The target is the flagellum-specific ATP synthase of Escherichia.

Target sequence: MTALISEQHYARVRTFKQLLSSFQRNRDLVSVGAYAKGSDPMLDKAIALWPQLEGYLQQGIFERADWEASLQGLERIFPTVS

Starting antibody Fv, with heavy (HC) and light (LC) chains each numbered sequentially: VH: QVQLVQSGAEVKKPGESVKVSCKASGYNITFLGIHWVRQAPGQGLEWMGWIDPDNGKTQYNEKFKGRVTITADKSTSTAYMELSSLRSEDTAVYYCARQLQGLDYWGQGTTVTVSS VL: DIQMTQSPSSLSASVGDRVTITCKASQNVKDQLAWYQQKPGKAPKLLISSADTLHSGVPSRFSGSGSGTDFTLTISSLQPEDFATYFCQQSRSKLTTFGQGTKVEIK

The two are predicted to dock like this:
């Protein structure tokens, strides 16, 4: 149980980091409004989830190393893990 | 939660400058660009320029011929727009707005009145 | 510069009517077009981005369509709170531009 929960948590953390990285690499296009929807599936997903990702970052939950709170926060963003 | 709060109304004389502030809260201002848009009484929306608050990169509408300067201070989460050599036709409401998929959050607007 | 022309400049309609507003770009803007609603004395509010993507919290009676140079905002059943001015905006180029606006009045 604990090992499975940890693996799901790490998978969610990995997904979160991938989406954030995609957004950060393309901030210039997004910031000016020049990004064309459909051009990059990862960026499309990051933009669609941006309110939730932004809320998570604003709360600082990820940086506090509180496993239980971090797990619950990421579960709300990513209810299913691939 | 995301909120852009602008400085109060200003009354100016021709030839003076005005500097309007836009304080962002509820998100990290360095993630998204801030645009400035004005609206003269009874008129449409006019784009003035934008800034990337992370690196200070800007772009301006040529109409203003170097009269506009947009800056940001990421330590105070505040963007600024300064318009110099004011004319009576610069009387307008000035808005700041955040860009994601369009301008999703707007400040409340700052009325600038230029009268002799 | 990409010029955005809205049509009509104003209209009057009754509650329950289907209302359409068009926006034409002078150049191909693909789907990089947004629609805003503005009520007197208020900041604009985002309705539609990317030509057809409804912004969070916007009623489903609003919809957008089109690509390239011709775009339409539709209100399927006009409500009293929809009395406002509507603007389109292209963001294909870094020198973004707005249409001149369409004022919708309820009879």
């Amino acid at each position: 149980m604990t090992a499975l929960i940890s693996e799901q948590h790490y998978a969610r953390v990995r997904t979160f980091k991938q989406l954030l990285s995609s957004f950060q690499r393309n901030r210039d296009l997004v910031s000016v409004g020049a990004y064309a929807k459909g051009s990059d599936p990862m960026l499309d997903k990051a933009i669609a989830l941006w309110p939730q990702l932004e809320g998570y970052l604003q709360q600082g939950i990820f940086e506090r190393a509180d496993w239980e709170a971090s797990l619950q926060g990421l579960e709300r963003i990513f209810p299913t893990v691939s | 939660q995301v909120q852009l709060v602008q400085s109060g109304a200003e009354v100016k004389k021709p030839g003076e400058s005005v500097k309007v502030s836009c304080k962002a809260s509820g998100y990290n201002i360095t993630f998204l660009g801030i645009h400035w848009v004005r609206q003269a009484p009874g008129q449409g929306l006019e784009w003035m320029g934008w800034i990337d608050p992370d690196n200070g990169k800007t772009q301006y509408n040529e109409k203003f011929k170097g009269r506009v300067t947009i800056t940001a201070d990421k330590s105070t989460s505040t963007a600024y727009m300064e318009l110099s050599s004011l004319r009576s036709e610069d009387t307008a409401v000035y808005y700041c707005a955040r860009q994601l998929q369009g301008l999703d959050y707007w400040g409340q607007g700052t009325t600038v009145t230029v009268s002799s | 510069d990409i010029q955005m022309t809205q049509s009509p400049s104003s209209l009057s309609a009754s509650v329950g009517d289907r209302v359409t507003i068009t926006c034409k770009a002078s150049q191909n803007v693909k789907d990089q077009l947004a629609w805003y609603q503005q009520k007197p004395g208020k900041a604009p509010k985002l309705l539609i981005s990317s030509a057809d993507t409804l912004h969070s919290g916007v009623p489903s009676r609003f919809s957008g369509s089109g690509s390239g140079t011709d775009f339409t905002l539709t209100i399927s059943s006009l409500q009293p709170e929809d009395f406002a001015t509507y603007f389109c905006q292209q963001s294909r180029s870094k020198l973004t531009t707005f249409g001149q606006g369409t004022k919708v009045e309820i009879k």

All structures here are modelled, and every effect on binding comes from calculation rather than experiment.

The first variant, HC L32N, is predicted to impair binding relative to the starting design. HC Leu32, in CDR-H1, rests against target Phe23, and with asparagine the model finds no reliable pose. A polar amide is probably a poor substitute for leucine beside an aromatic ring.

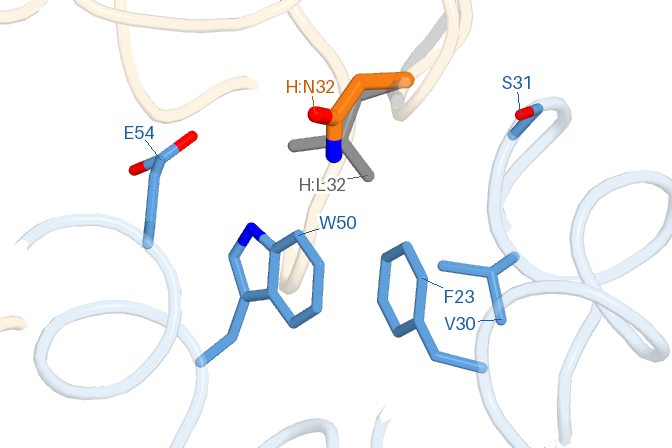
HC L32N near target Phe23, with the old side chain gray, the new one orange and target residues blue. Here and below, any dashes link polar atoms that lie close in one sampled model; the text counts only contacts that most of the models share.

HC F31Q + L32D comes out far behind in the prediction. HC Phe31 lies against target Trp50 and Leu57, next to the HC Leu32 contact with target Phe23. The variant cannot be placed with confidence. Offering an amide and a charge to this hydrophobic patch is a likely cause, though the edits cannot be weighed separately.

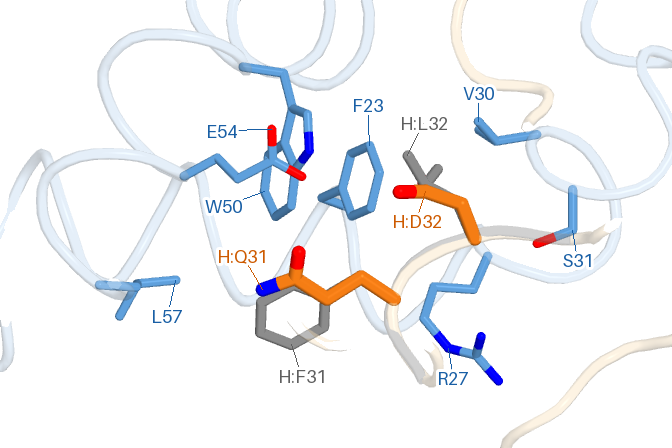
HC F31Q + L32D laid onto the earlier design's pose, near target Phe23, Trp50 and Leu57.

LC D31E + Q32N, in CDR-L1, is expected to enhance affinity. LC Asp31 only grazes target Lys37, and the glutamate finds no lasting partner. LC Gln32 hydrogen-bonds to the backbone of target Gly33 and Ala34 and touches Ala36; asparagine keeps these contacts and adds a bond to the Tyr35 backbone. The shorter amide may fit this loop better, although neither edit is tested alone and HC contacts shift too. Both edits are carried forward.

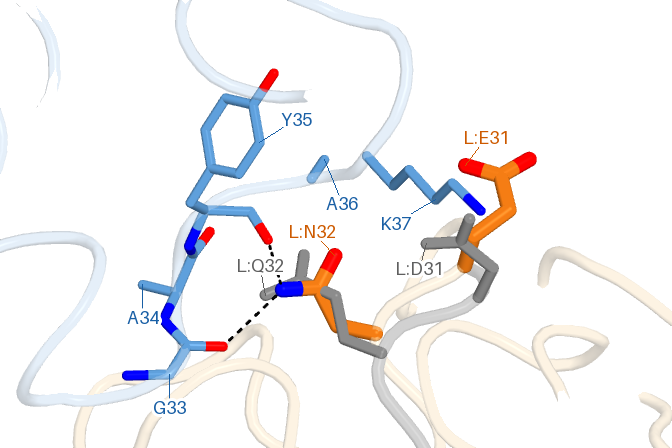
LC D31E + Q32N beside the target loop from Gly33 to Lys37.

With HC F31L + LC S50D, the prediction falls behind the best design so far. Leucine keeps the contact with target Trp50 and the backbone bond to Arg27, but no longer reaches Glu54 or Leu57. In CDR-L2, LC Asp50 leans on target Lys37 as serine did, without forming a salt bridge. LC Asn32 also loses its bond to target Ala34, so the cost could arise on either chain.

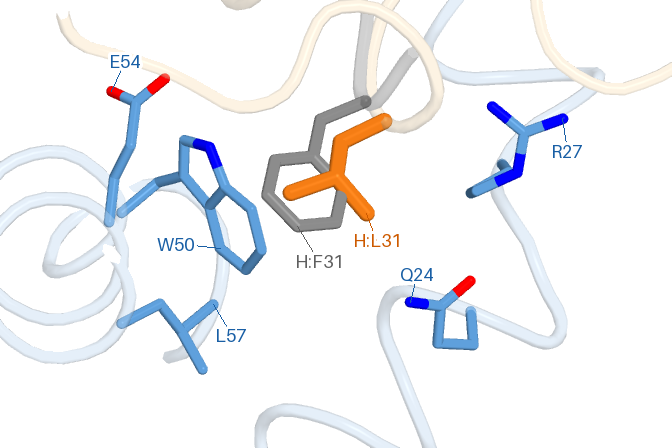
HC F31L with target Arg27, Trp50, Glu54 and Leu57.

HC L32I is expected to reduce affinity sharply. Isoleucine gives up the packing on target Phe23 and merely brushes Ser31 and Trp50, while neighboring HC Phe31 loses its contacts with target Arg27 and Glu54. Isoleucine is as hydrophobic as leucine but branches closer to the backbone, which suggests that shape matters here.

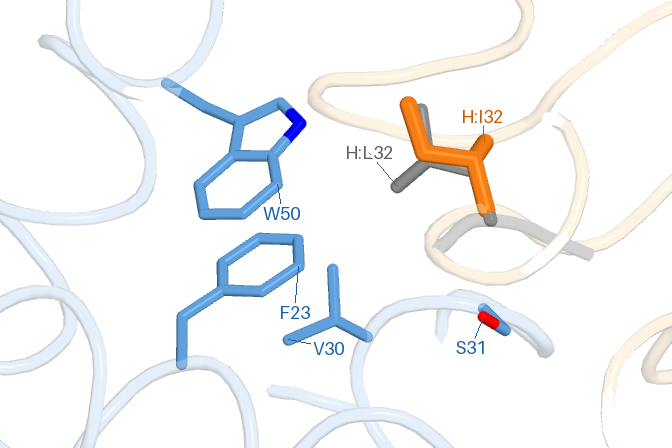
HC L32I among target Phe23, Val30, Ser31 and Trp50.

LC E31S + N32H is predicted to impair binding. LC position 31 has no persistent target contact with either residue. Histidine at LC position 32 sits against target Ala34, Tyr35 and Ala36, but the asparagine's hydrogen bonds to the loop backbone disappear. Packing alone probably does not make up for them.

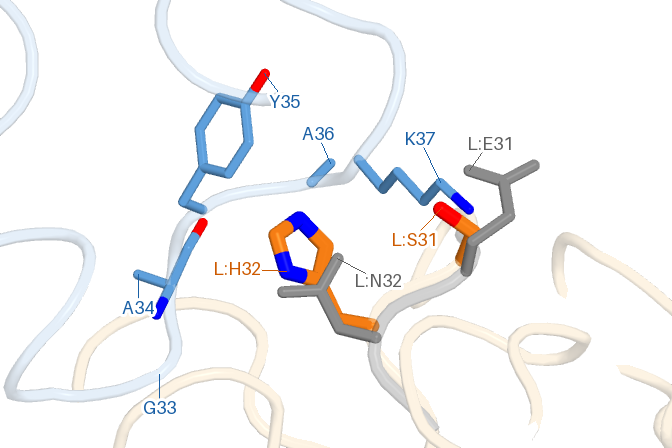
LC E31S + N32H near target Gly33, Ala34, Tyr35 and Ala36.

HC F31Y + LC S91N comes out behind in the prediction. Tyrosine still covers target Trp50 and Leu57, but loses the Glu54 contact and the backbone bond to Arg27. In CDR-L3, LC Ser91 hydrogen-bonds to the backbone of target Gly33, whereas asparagine only rests against it. Either loss could contribute, despite a regained salt bridge between HC Arg98 and target Glu54.

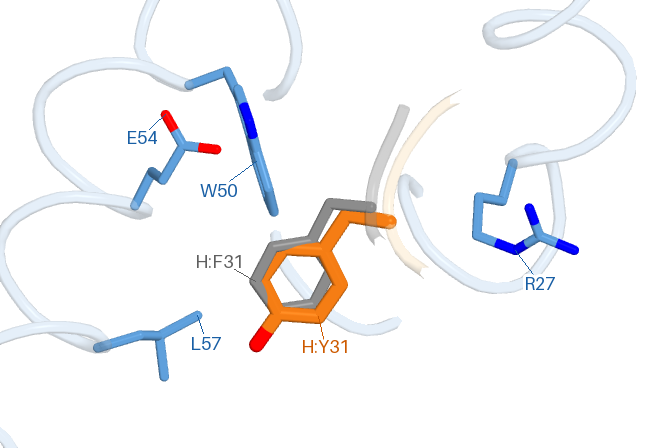
HC F31Y with target Arg27, Trp50, Glu54 and Leu57.

For HC L32S + LC H55K, affinity is expected to fall. The small serine leaves target Phe23 and scarcely meets Ser31, and HC Leu100 loses its contact with target Ile47. LC position 55 has no stable target contact as histidine or lysine. The lost hydrophobic packing is the more plausible cause, in line with the earlier replacements of HC Leu32.

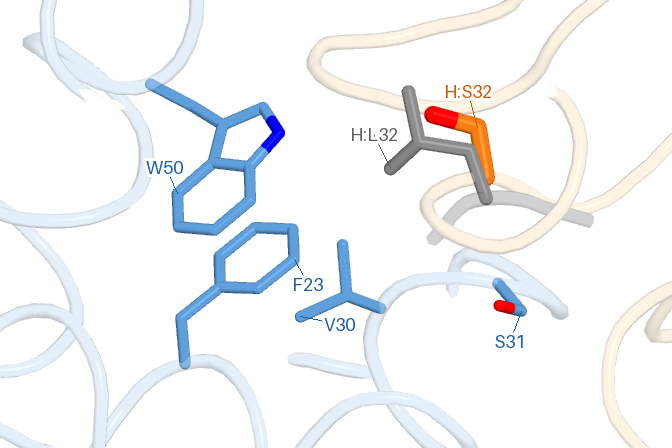
HC L32S near target Phe23, Val30, Ser31 and Trp50.

HC G33A is predicted to impair binding. The backbone of HC Gly33 hydrogen-bonds to target Ser31, and alanine trades that bond for simple packing. HC His35 also loses contact with target Val32. The added methyl group seems to offer too little in return for the hydrogen bond.

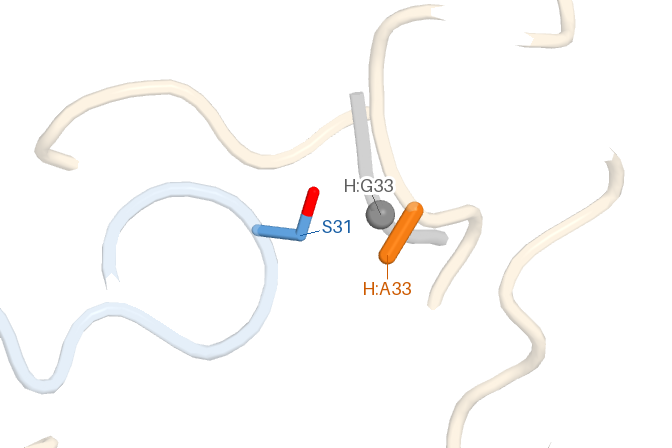
HC G33A beside target Ser31.

The prediction puts HC F31I behind the best design so far. Isoleucine keeps target Trp50 and the backbone bond to Arg27, and picks up Phe23, but lets go of Glu54 and Leu57. HC Asn28 loses its backbone bond to target Glu54 as well. Early branching may suit this stretch of CDR-H1 poorly, though the contacts do not single out a cause.

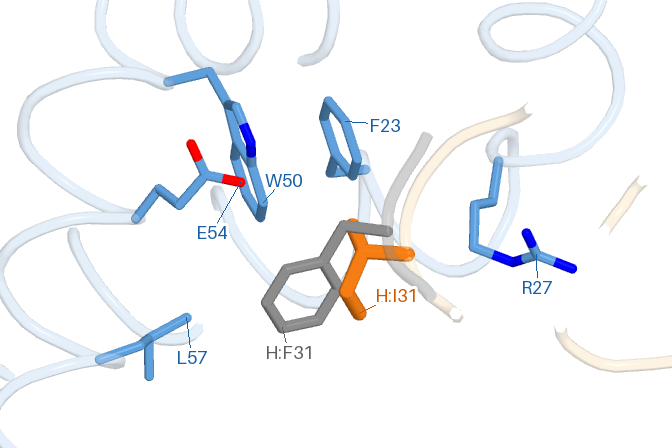
HC F31I with target Phe23, Arg27, Trp50, Glu54 and Leu57.

HC G33P + D52F is expected to reduce affinity greatly, and no dependable pose emerges. Proline lacks the backbone NH with which HC Gly33 could bond to target Ser31. Phenylalanine cannot form the salt bridge that HC Asp52, in CDR-H2, makes with target Arg27. Either change might be responsible.

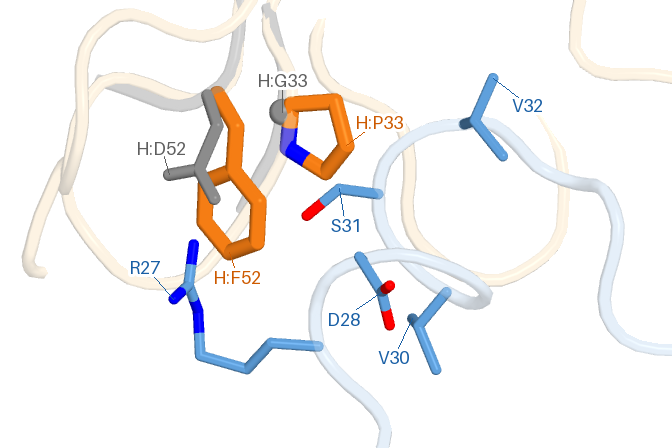
HC G33P + D52F laid onto the earlier design's pose, near target Arg27, Asp28 and Ser31.

HC L32H + LC N32Y lands far behind in the prediction. The edits replace the leucine on target Phe23 and the asparagine that bonds to the backbone of target Gly33 through Tyr35. The model is unsure where this variant sits, so its new contacts cannot be read. Disturbing both sites at once is a reasonable explanation.

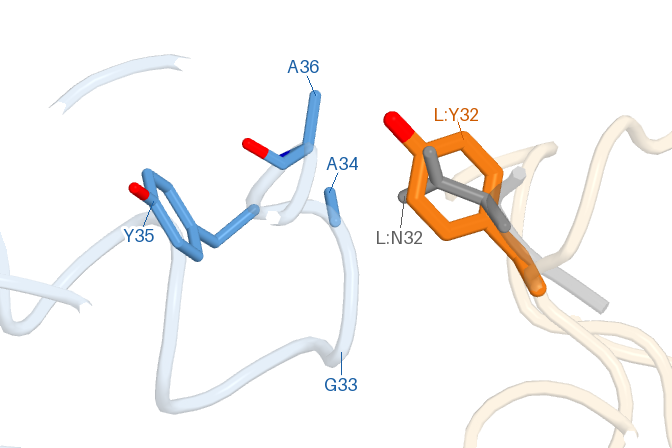
LC N32Y beside target Gly33, Ala34, Tyr35 and Ala36.

HC D54K is predicted to improve binding. HC Asp54, in CDR-H2, forms a salt bridge with target Arg27; lysine instead lies along that arginine, bringing like charges together. Elsewhere, HC Tyr27 regains packing on target Glu54 and HC Arg98 its salt bridge to the same residue, while HC Asn28 and Phe31 lose backbone bonds. The same gains appear in variants that fare worse, so the contacts do not explain this result. The edit joins the best design so far.

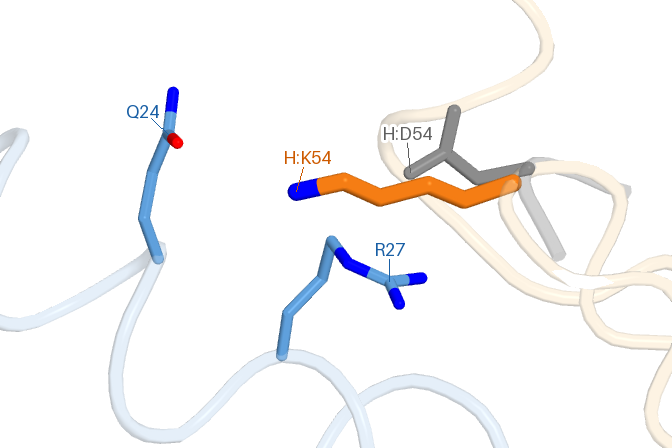
HC D54K near target Gln24 and Arg27.

HC F31L, now on its own, leaves predicted binding about the same. Leucine holds target Trp50 and gives up Leu57, so the Leu57 contact appears dispensable in this setting. That hints that LC S50D contributed to the earlier decline, although the background has since changed. HC Phe31 stays.

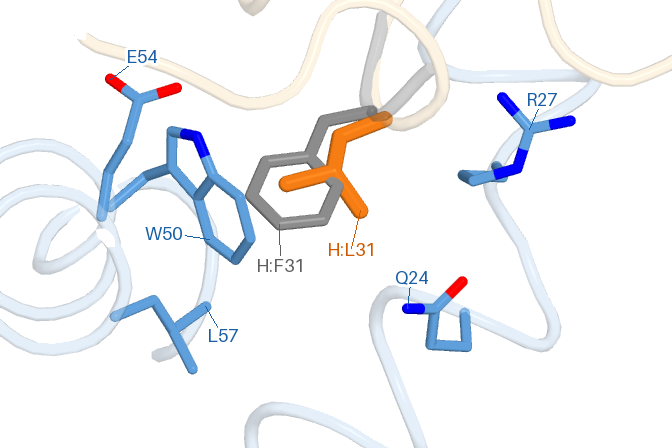
HC F31L with target Trp50, Glu54 and Leu57.

HC G33Y + Q101M comes out ahead in the prediction. Unlike alanine, tyrosine keeps the backbone bond to target Ser31. It also hydrogen-bonds to target Asp28 and spreads over Asp28, Ser31 and Val32. In CDR-H3, HC Gln101 touches only target Ile47, while methionine also nestles against Val30, Gly33 and Tyr35 and makes a backbone-to-backbone bond with Val30. The broader coverage probably outweighs a new closeness between the negative charges of HC Asp52 and target Asp28. Credit belongs to the pair, and both edits are kept.

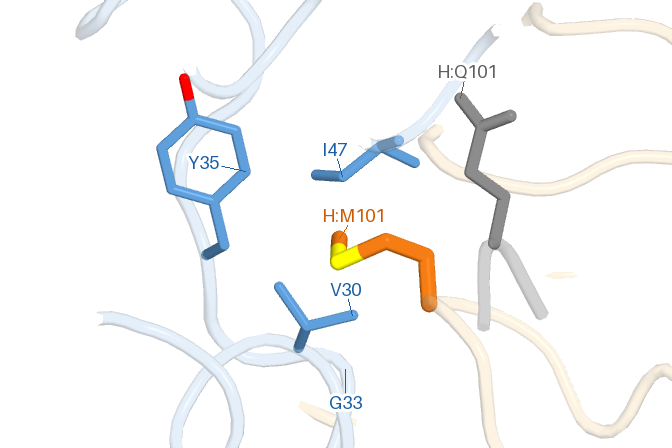
HC Q101M among target Val30, Gly33, Tyr35 and Ile47.

HC L32I + Y33R is expected to reduce affinity. Isoleucine again makes only glancing contacts, where leucine sits firmly on target Phe23 and Ser31. Arginine retains the tyrosine's packing and forms a salt bridge with target Asp28, but loses the backbone bond to Ser31 and brings positive charge near Arg27. Since L32I alone was costly earlier, the arginine's own effect remains uncertain.

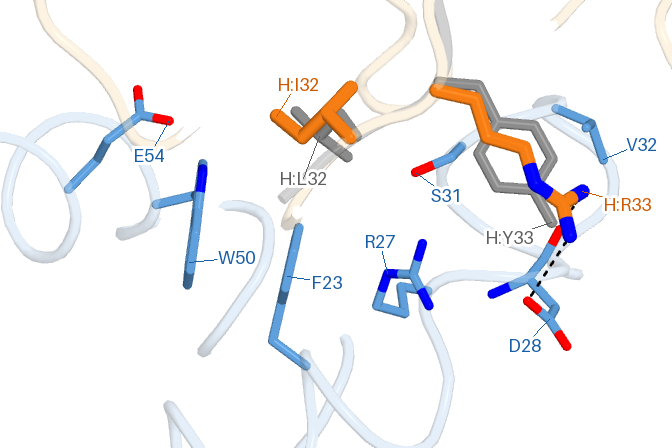
HC L32I + Y33R near target Phe23, Arg27, Asp28, Ser31 and Val32.

The best design overall carries HC G33Y + D54K + Q101M and LC D31E + Q32N. It comes out far ahead of the start in the prediction, with a confidently modelled interface.

Final sequence: VH: QVQLVQSGAEVKKPGESVKVSCKASGYNITFLYIHWVRQAPGQGLEWMGWIDPKNGKTQYNEKFKGRVTITADKSTSTAYMELSSLRSEDTAVYYCARQLMGLDYWGQGTTVTVSS VL: DIQMTQSPSSLSASVGDRVTITCKASQNVKENLAWYQQKPGKAPKLLISSADTLHSGVPSRFSGSGSGTDFTLTISSLQPEDFATYFCQQSRSKLTTFGQGTKVEIK

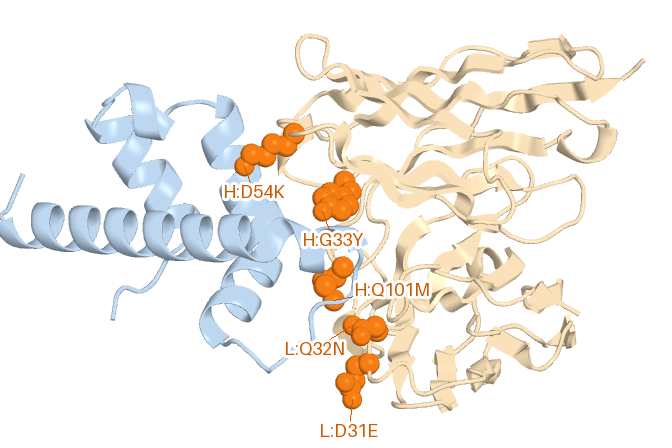
The whole final complex, with the target pale blue, the binder pale orange and side chains that differ from the start as orange spheres.

The predictions favor a binder that covers the target's hydrophobic patch with well-fitted nonpolar side chains. The clearest preference is for leucine at HC position 32, against target Phe23; every variant with a polar, charged or differently branched residue there falls behind. HC position 31, on target Trp50, suits phenylalanine and tolerates leucine, but not isoleucine. HC Leu100 and Met101 extend the coverage to target Val30, Tyr35 and Ile47.

Around this patch, the predictions favor keeping hydrogen bonds. HC position 33 does best with its backbone bond to target Ser31 intact, and tyrosine there, introduced together with HC Met101, also reaches target Asp28. The target loop from Gly33 to Tyr35 is best met by small polar groups, LC Asn32 and Ser91, and variants with rings at LC position 32 fare worse.

Charge is a less dependable guide. The best design retains salt bridges from HC Asp52 to target Arg27 and from HC Arg98 to target Glu54, yet lysine is preferred over aspartate at HC position 54. What the predictions chiefly advise against is trading close packing or a backbone hydrogen bond for a residue that merely looks similar or complementary in charge.